# Reading an arginine-rich groove, one mutation at a time

An arginine dominates this site: a long, positively charged side chain on a loop, with greasy helix surface close by. A binder has to satisfy its charge and still cover the nonpolar ground around it. The target is a mobile element protein from Marinobacterium, and the sequence used may be one domain of it.

Target: MQFQINRQLELFRIQEDSHLIYRGDQNVIVLRYLQRRVAARPKQLRNHIRRVYLAIKSRDSEHLTGALIDLILVLHGRGRYLINRMLDQSKPLLQPAHLRLMRQVTDSGNIERLRTLSQGESVLSNGGMPLAVAL

The binder is a minibinder, a small protein of three helices.

Starting design: DDDEDFELFIEAIPLVKKAEKDKKKEEKVSKKEKKKEKKIKKKMIKAFKKGNKSKAVDLALELLGLIL

Computed backbone of the complex, before any changes:
Amino acid sequence: MQFQINRQLELFRIQEDSHLIYRGDQNVIVLRYLQRRVAARPKQLRNHIRRVYLAIKSRDSEHLTGALIDLILVLHGRGRYLINRMLDQSKPLLQPAHLRLMRQVTDSGNIERLRTLSQGESVLSNGGMPLAVAL
Amino acid sequence: DDDEDFELFIEAIPLVKKAEKDKKKEEKVSKKEKKKEKKIKKKMIKAFKKGNKSKAVDLALELLGLIL
Repeated sequence: MQFQINRQLELFRIQEDSHLIYRGDQNVIVLRYLQRRVAARPKQLRNHIRRVYLAIKSRDSEHLTGALIDLILVLHGRGRYLINRMLDQSKPLLQPAHLRLMRQVTDSGNIERLRTLSQGESVLSNGGMPLAVAL
Repeated sequence: DDDEDFELFIEAIPLVKKAEKDKKKEEKVSKKEKKKEKKIKKKMIKAFKKGNKSKAVDLALELLGLIL
């Protein structure tokens, strides 16, 4: 039966409200939602992918940086071709130093330099201050 | 680790299927791209059937990158 698949697609459609393309406020809400989903279930690759592409469409450089850090960390040195494709698409929005580091980590598979990088939108990096601790 | 490779593979497969469906609906994919995607998909299935989950994951991630 297709109902489980259709239900998953329906949830994505609700999260991908078409109004995000026409209204900036919806982008922020959905990006925060995806960030929380990644924190709760880090291995759900689909949320990482949607987070990266929504950040690109929204031209949200800070969120895109954190989304890419988290994607690279969860893939743990795997997915070199996928990551480099996304870095190519993200290049205009990334600080050159961050792009260079992400490519170096991706090509070597040694993610430890990225794991300690301080970046506020990343939820898997140890270098950032957790929101709960910041209070 | 075989358990983490299996979990990553399970997450990647539905994403590949969704991406293929969306790509088929929206634009005509070149004959060369379709052939390359089919070749990698065949290798991925073969690796999984042989129990080489690590290779199957790498191929699934490569396939996803080609489609996206």

The arginine is the target's Arg78. In the starting model, the binder's Asp5 and Asp58 form salt bridges with it, and Ser54, Val57 and Leu61 also touch it. Helices 1 and 3 of the binder face the target, while helix 2 sits behind them. Structures and outcomes alike are computed: each result below is a forecast of how binding shifts, not a laboratory measurement.

Each mutant is compared with the parent sequence, meaning the best design so far.

## 1. Leucine 15 to alanine, leucine 68 to valine

In the parent sequence, the binder's Leu15 lies against the target's Leu45, Arg46 and Ile49. Leu68, at the tail, rests on the target's Tyr53, and its backbone hydrogen-bonds to Arg85. Which is predicted to bind more tightly, the mutant or the parent?

Prediction: neither; they look equivalent, and the parent sequence stays. Ala15 keeps only Arg46, though the neighboring Pro14 now touches that residue too. Val68 stays on Tyr53, its backbone now bonding there instead of to Arg85. Probably the smaller side chains give up little because neighboring contacts compensate.

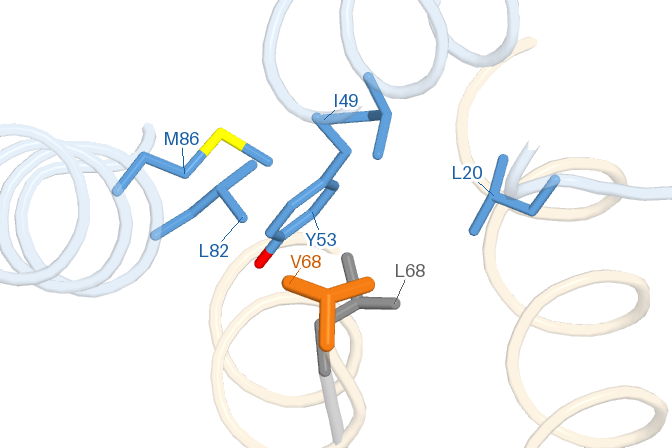
Leucine 68 (gray) to valine (orange), near the target's Tyr53, Ile49 and Leu82 (blue). These views use one predicted model apiece and draw its polar contacts as dashes; some don't hold up in repeat predictions, and the text doesn't count them.

## 2. Leucine 8 to tyrosine, aspartate 22 to glutamate

Both positions are on helix 1. Leu8 only grazes the target's Leu75, and Asp22 has no lasting contact. In which direction is binding predicted to move?

Prediction: upward; binding improves, and both mutations carry forward. Tyr8 rests against the target's Lys43. Glu22 reaches His19 and Leu20, and its side chain hydrogen-bonds to the backbone of Leu20 and Ile21. Nearby, the binder's Glu11 pairs with Arg46, while Glu7 loses its salt bridge with Lys43. The likely reason is reach, since both new side chains are longer, but the pair can't be separated.

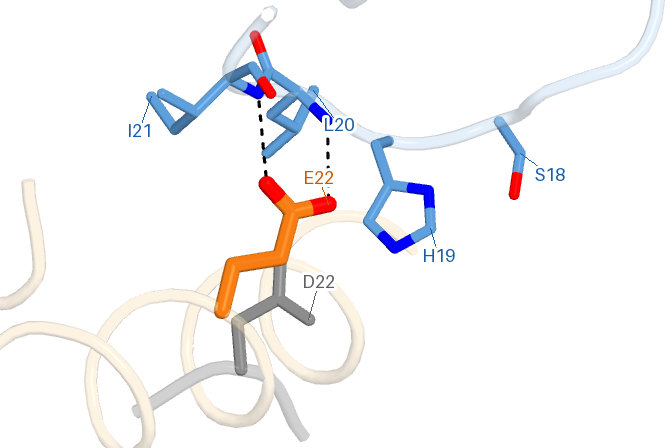
Aspartate 22 to glutamate, beside the target's His19, Leu20 and Ile21.

## 3. Glutamate 11 to aspartate, leucine 68 to valine

Glu11 now forms a salt bridge with the target's Arg46, and its side chain hydrogen-bonds to the backbone of Leu45. Leu68 still covers Tyr53, with its backbone bonded to Gln89. Is the mutant predicted to bind worse than the parent?

Prediction: yes, worse, so the parent sequence is unchanged. The mutant's modelled pose is too uncertain for its contacts to be read. Aspartate keeps the charge but is shorter, so it may not reach as well. Valine 68 looked harmless beside alanine 15, which makes position 11 a suspect, not a proven cause.

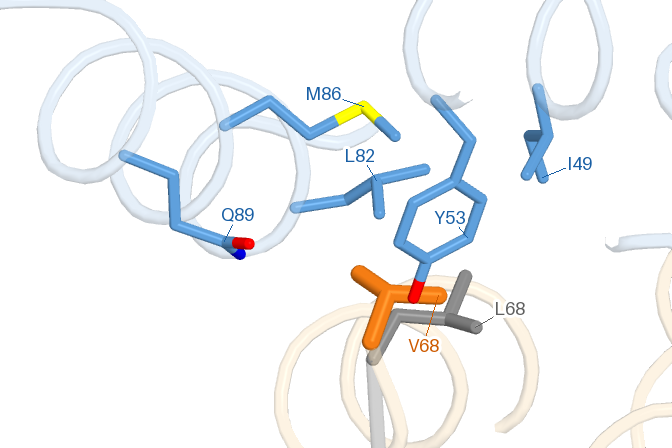
Leucine 68 to valine, near the target's Tyr53, Leu82 and Gln89.

## 4. Glutamate 33 to methionine, leucine 66 to glutamate

Glu33 is on helix 2, without a steady target contact. Leu66, on helix 3, lies against the target's Tyr81. Set beside the parent, which is the predicted tighter binder?

Prediction: the parent, which remains in place; the mutant is worse. No trustworthy pose emerges to show the new contacts. Glutamate probably offers Tyr81 less nonpolar surface than leucine did, although the accompanying change at 33 leaves this unproven.

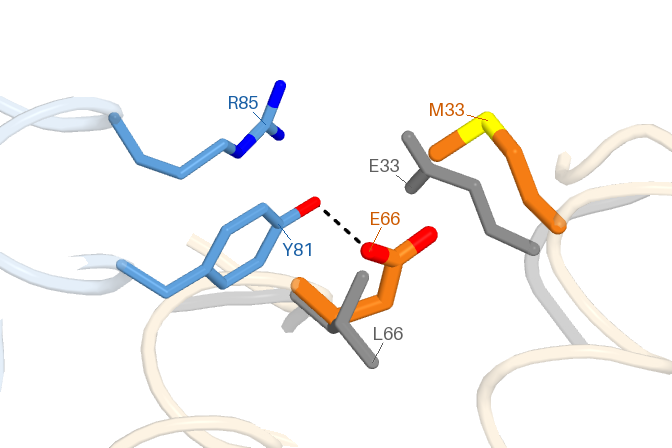
Leucine 66 to glutamate and glutamate 33 to methionine, with the target's Tyr81 and Arg85.

## 5. Glutamate 62 to proline, leucine 64 to phenylalanine

Both residues belong to helix 3. Glu62 rests against the target's Tyr81, and Leu64 lightly brushes Ile49 and Leu82. Does predicted binding rise, fall or hold?

Prediction: it falls, and by a large margin, so neither mutation is kept. The model can't place the mutant with confidence. Proline fits poorly inside a helix, which is a plausible cause, but the bulkier phenylalanine may share the blame.

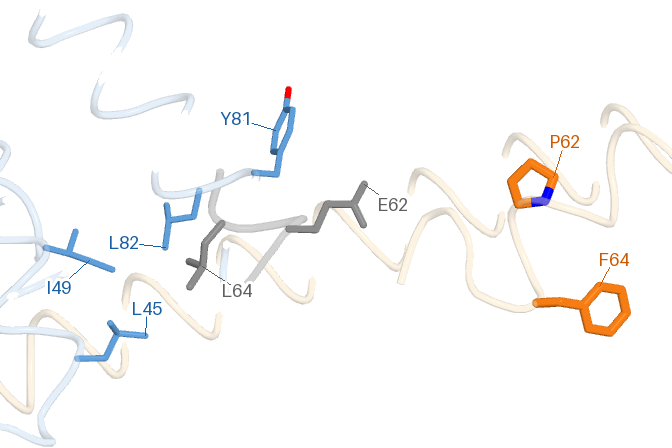
Glutamate 62 to proline and leucine 64 to phenylalanine, the mutant laid onto the parent's pose near the target's Tyr81 and Leu82.

## 6. Glutamate 7 to aspartate, glutamate 11 to glutamine, aspartate 58 to glutamate

Glu7 has no steady contact. Glu11 holds the target's Arg46 in a salt bridge and hydrogen-bonds to the backbone of Leu45. Asp58 forms a salt bridge with Arg78. Is this mutant predicted to be a weaker binder than the parent?

Prediction: no, it's far better, and all three mutations join the parent sequence. Gln11 drops the salt bridge, but its side chain hydrogen-bonds to the backbone of Lys43 and Leu45. Glu58 lies along Arg78 and bonds to the backbone of Gly79. The binder's Glu4 now forms salt bridges with both Lys43 and Arg78, while Ser54 loses its hydrogen bond to Arg78. The likely gain is a better spread of polar contacts, with no single mutation isolated.

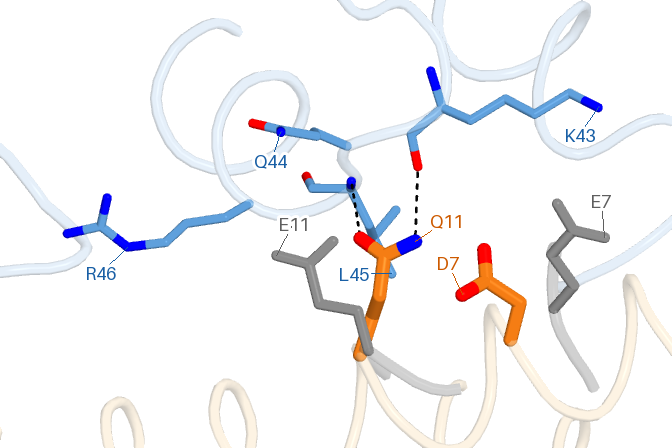
Glutamate 11 to glutamine and glutamate 7 to aspartate, with the target's Lys43, Leu45 and Arg46.

## 7. Tyrosine 8 to tryptophan, leucine 15 to lysine

Tyr8 has settled into a new role: its side chain hydrogen-bonds to the backbone of the target's Val74 and rests on Leu75 and Arg78. Leu15 covers Leu45 and Arg46. Mutant or parent: which has the tighter predicted binding?

Prediction: the parent, by a wide margin, and it stays. The mutant has no dependable pose. Lysine would bring positive charge close to Arg46, a likely penalty, but the change at Tyr8 could matter just as much.

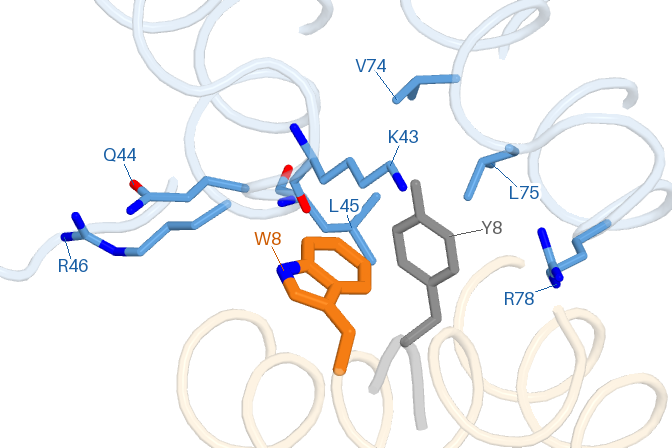
Tyrosine 8 to tryptophan, the mutant laid onto the parent's pose near the target's Val74, Leu75 and Arg78.

## 8. Tyrosine 8 to histidine, glycine 65 to aspartate

Tyr8 makes the same contacts with Val74, Leu75 and Arg78. Gly65, on helix 3, hydrogen-bonds to the target's Arg85 through its backbone. Which way should the predicted binding go?

Prediction: sharply downward; the parent sequence holds. Again the mutant's contacts can't be read reliably. Histidine is smaller than tyrosine and may cover less of this patch, though aspartate 65 is an equally open suspect.

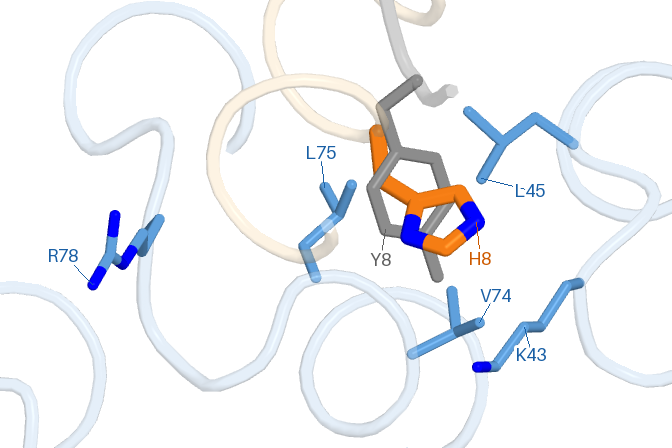
Tyrosine 8 to histidine, with the target's Val74, Leu75 and Arg78.

## 9. Aspartate 1 to serine, valine 57 to methionine

Asp1, in the leading loop, just reaches the target's Arg78. Val57, on helix 3, has no steady contact. Is the mutant predicted to be worse than the parent?

Prediction: no, it's better, and both mutations are adopted. Ser1 still has only a marginal touch on Arg78, while Met57 now rests against it. Glu4 keeps its salt bridges but loses its nonpolar contact with Arg78, as does Leu61. Methionine's longer side chain probably supplies the useful reach.

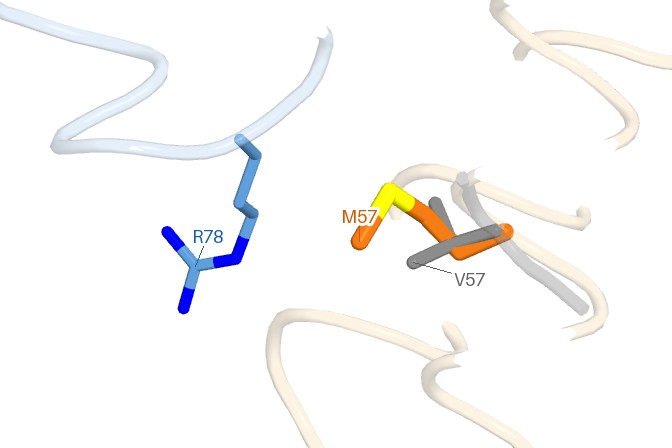
Valine 57 to methionine, beside the target's Arg78.

## 10. Glutamate 26 to aspartate, leucine 61 to phenylalanine

Glu26, near the end of helix 1, forms a salt bridge with the target's Arg23. Leu61, on helix 3, lies over Gly79 and Leu82. Which of the two, mutant or parent, is predicted to hold the target more tightly?

Prediction: the mutant does, and both mutations carry forward. Asp26 preserves the salt bridge. Phe61 keeps Gly79 and Leu82 and adds Leu45 and Leu75, while Glu58 loses its contact along Arg78 and Leu64 its contact with Leu82. The larger aromatic side chain likely covers more of this greasy patch.

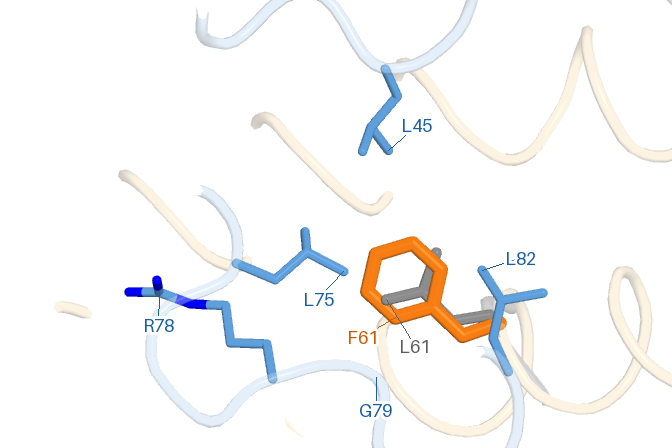
Leucine 61 to phenylalanine, among the target's Leu45, Leu75, Gly79 and Leu82.

## 11. Lysine 50 to aspartate, glycine 65 to alanine

Lys50, on helix 2, doesn't touch the target. Gly65 still offers its backbone hydrogen bond to Arg85. Is any change in binding predicted, and in which direction?

Prediction: no clear change, so the parent sequence stays. Asp50 remains out of contact. Ala65 trades the hydrogen bond for contact with Tyr81, Leu82 and Arg85, and Leu68's backbone now bonds to Arg85. Meanwhile, Leu66 leaves Tyr81. These gains and losses plausibly cancel.

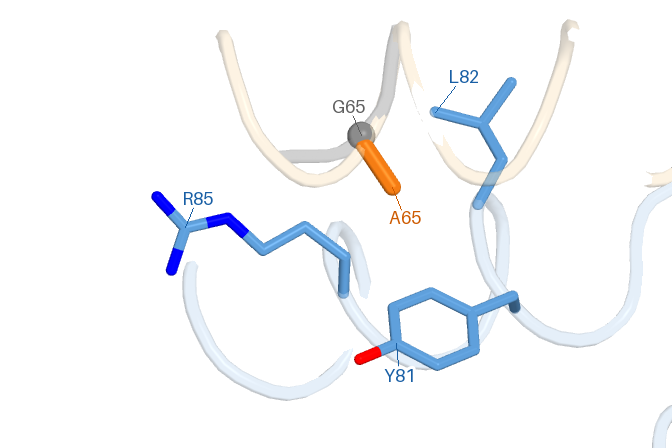
Glycine 65 to alanine, with the target's Tyr81, Leu82 and Arg85.

## 12. Tyrosine 8 to isoleucine, leucine 15 to phenylalanine

Tyr8 continues to bond to the backbone of Val74 and cover Leu75 and Arg78. Leu15 now touches the target's Leu20 as well as Leu45 and Arg46. Does the mutant look worse than the parent?

Prediction: yes, far worse, and nothing is carried forward. Its pose is not reliable enough to interpret. Isoleucine has no polar group to replace tyrosine's hydrogen bond, a reasonable explanation, but the bulk of phenylalanine 15 may also count.

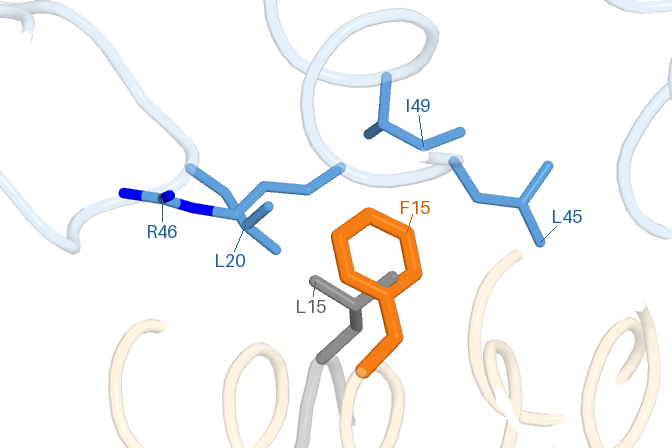
Leucine 15 to phenylalanine, near the target's Leu20, Leu45 and Arg46.

## 13. Phenylalanine 6 to leucine, lysine 34 to alanine, isoleucine 67 to tyrosine

These residues sit on helices 1, 2 and 3 in turn, and none has a steady contact with the target. Which sequence is the predicted tighter binder?

Prediction: neither; mutant and parent are about level, and the parent is retained. The replacements make no steady contacts either. Elsewhere, the binder's Lys18 gains a hydrogen bond to the backbone of the target's Ser18, and Leu66 loses Tyr81. Little change is unsurprising for positions away from the interface.

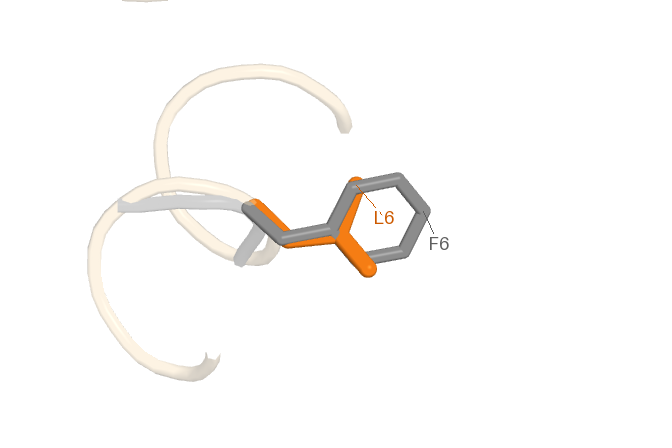
Phenylalanine 6 to leucine, with no target residue close enough to be drawn.

## 14. Glutamate 4 to tryptophan, glutamate 58 to asparagine, leucine 64 to phenylalanine

Glu4 forms salt bridges with the target's Lys43 and Arg78. Glu58 hydrogen-bonds to the backbone of Gly79, and Leu64 skims Ile49 and Leu82. What direction does predicted binding take?

Prediction: steeply down, leaving the parent sequence as it was. The binder shifts in its modelled pose, and none of the three new residues keeps a steady contact. Tyr8 moves its hydrogen bond from the backbone of Val74 to that of Lys43 and leaves Arg78. Tryptophan can't replace glutamate's negative charge, a likely part of the loss.

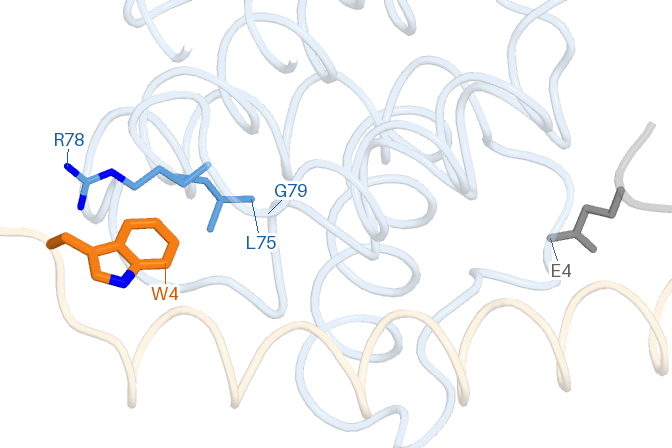
Glutamate 4 to tryptophan, the parent binder laid onto the mutant's pose near the target's Leu75, Arg78 and Gly79.

## 15. Glutamate 4 to glutamine, alanine 19 to asparagine, aspartate 26 to serine

Glu4 bridges Lys43 and Arg78, Ala19 slightly touches the target's Leu20, and Asp26 pairs with Arg23. Is this mutant predicted to bind less well?

Prediction: yes, much less well, and the parent sequence survives intact. The mutant's contacts can't be assigned with confidence. Two negative charges facing positive target residues are gone, which probably hurts, though their separate shares are unknown.

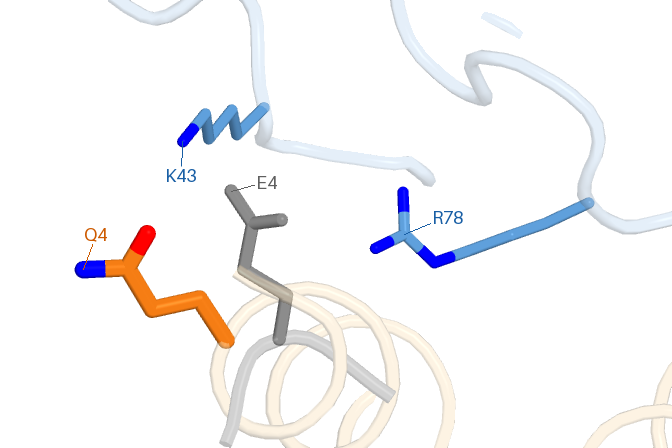
Glutamate 4 to glutamine, the mutant laid onto the parent's pose beside the target's Lys43 and Arg78.

## 16. Glutamate 22 to leucine, leucine 66 to arginine

Glu22 lies on His19 and Leu20 and hydrogen-bonds to the backbone of Leu20 and Ile21. Leu66 covers Tyr81. Is the mutant or the parent ahead in predicted binding?

Prediction: neither is ahead, so the parent sequence remains. Leu22 gives up the hydrogen bonds and rests against Ile21. Arg66 stays on Tyr81, and Leu64 regains Leu82. Arginine is long enough to keep covering the ring, which may explain why it is tolerated.

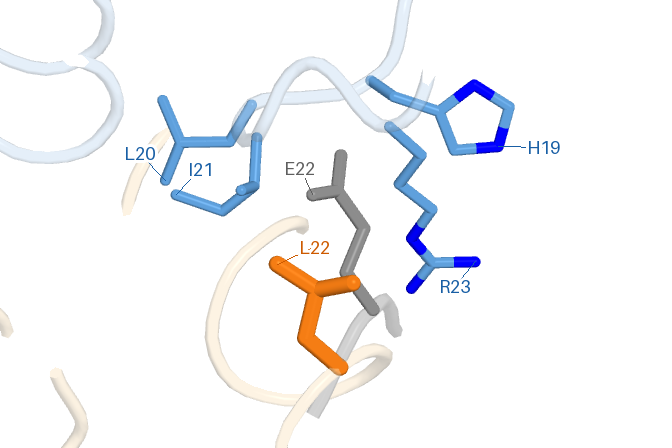
Glutamate 22 to leucine, near the target's His19, Leu20 and Ile21.

## 17. Lysine 18 to isoleucine, aspartate 26 to alanine

The binder's Lys18 hydrogen-bonds to the target's Ser18 and lies against Ser18 and Leu20. Asp26 keeps its salt bridge with Arg23. How is binding predicted to respond?

Prediction: it deteriorates badly, and neither mutation is accepted. Ile18 still covers Ser18 and Leu20 and adds His19, but Ala26 only just meets Arg23. Loss of the charge pair is the likelier culprit, though the lost hydrogen bond at 18 may contribute.

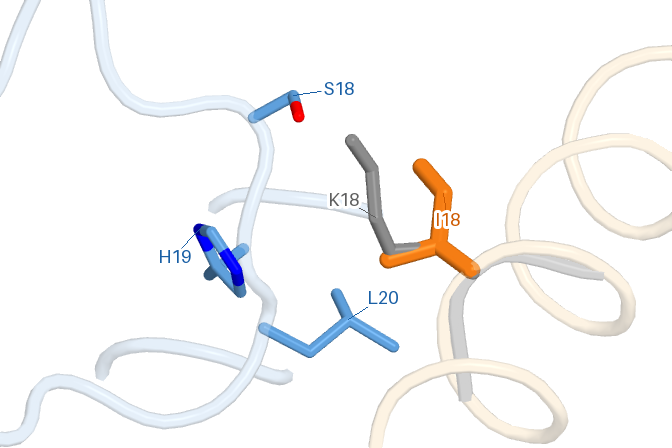
Lysine 18 to isoleucine, with the target's Ser18, His19 and Leu20.

## What this target wants from a binder

The best design overall is the parent sequence that came out of the tenth trial, predicted to bind far better than the start.

Final design: SDDEDFDYFIQAIPLVKKAEKEKKKDEKVSKKEKKKEKKIKKKMIKAFKKGNKSKAMELAFELLGLIL

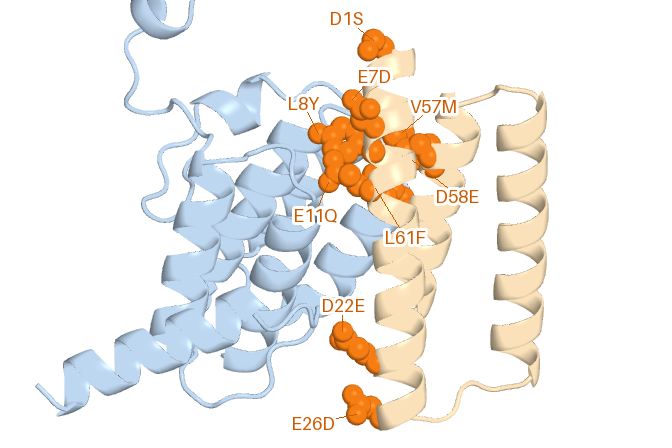
The whole final complex, target pale blue and binder pale orange, with side chains that differ from the start as orange spheres.

The predictions favor negative charge where the target is positive: glutamate at 4 for Lys43 and Arg78, and an acid at 26 for Arg23. Every neutral replacement tried there came with a large predicted loss, though always in company. Asp5, never mutated, also pairs with Arg78.

Tyrosine suits position 8, where it combines a hydrogen bond with nonpolar cover. Tryptophan, histidine and isoleucine all fared far worse, but never alone. Glutamine at 11 and glutamate at 58 arrived in a strongly improved mutant and reach the target's backbone.

For nonpolar cover, phenylalanine at 61 and methionine at 57 look favorable. Keep leucine at 64, since both phenylalanine mutants there lost badly. Position 66 seems to accept leucine or arginine, with glutamate doubtful. Position 65 tolerates alanine, while aspartate is suspect. Position 15 takes leucine or perhaps alanine; lysine and phenylalanine are risky but unresolved. Position 22 appears flexible between glutamate and leucine.

Above all, avoid stripping acids from the arginine and lysine contacts, and avoid proline within helix 3. These are leanings from a model, still to be tested by experiment.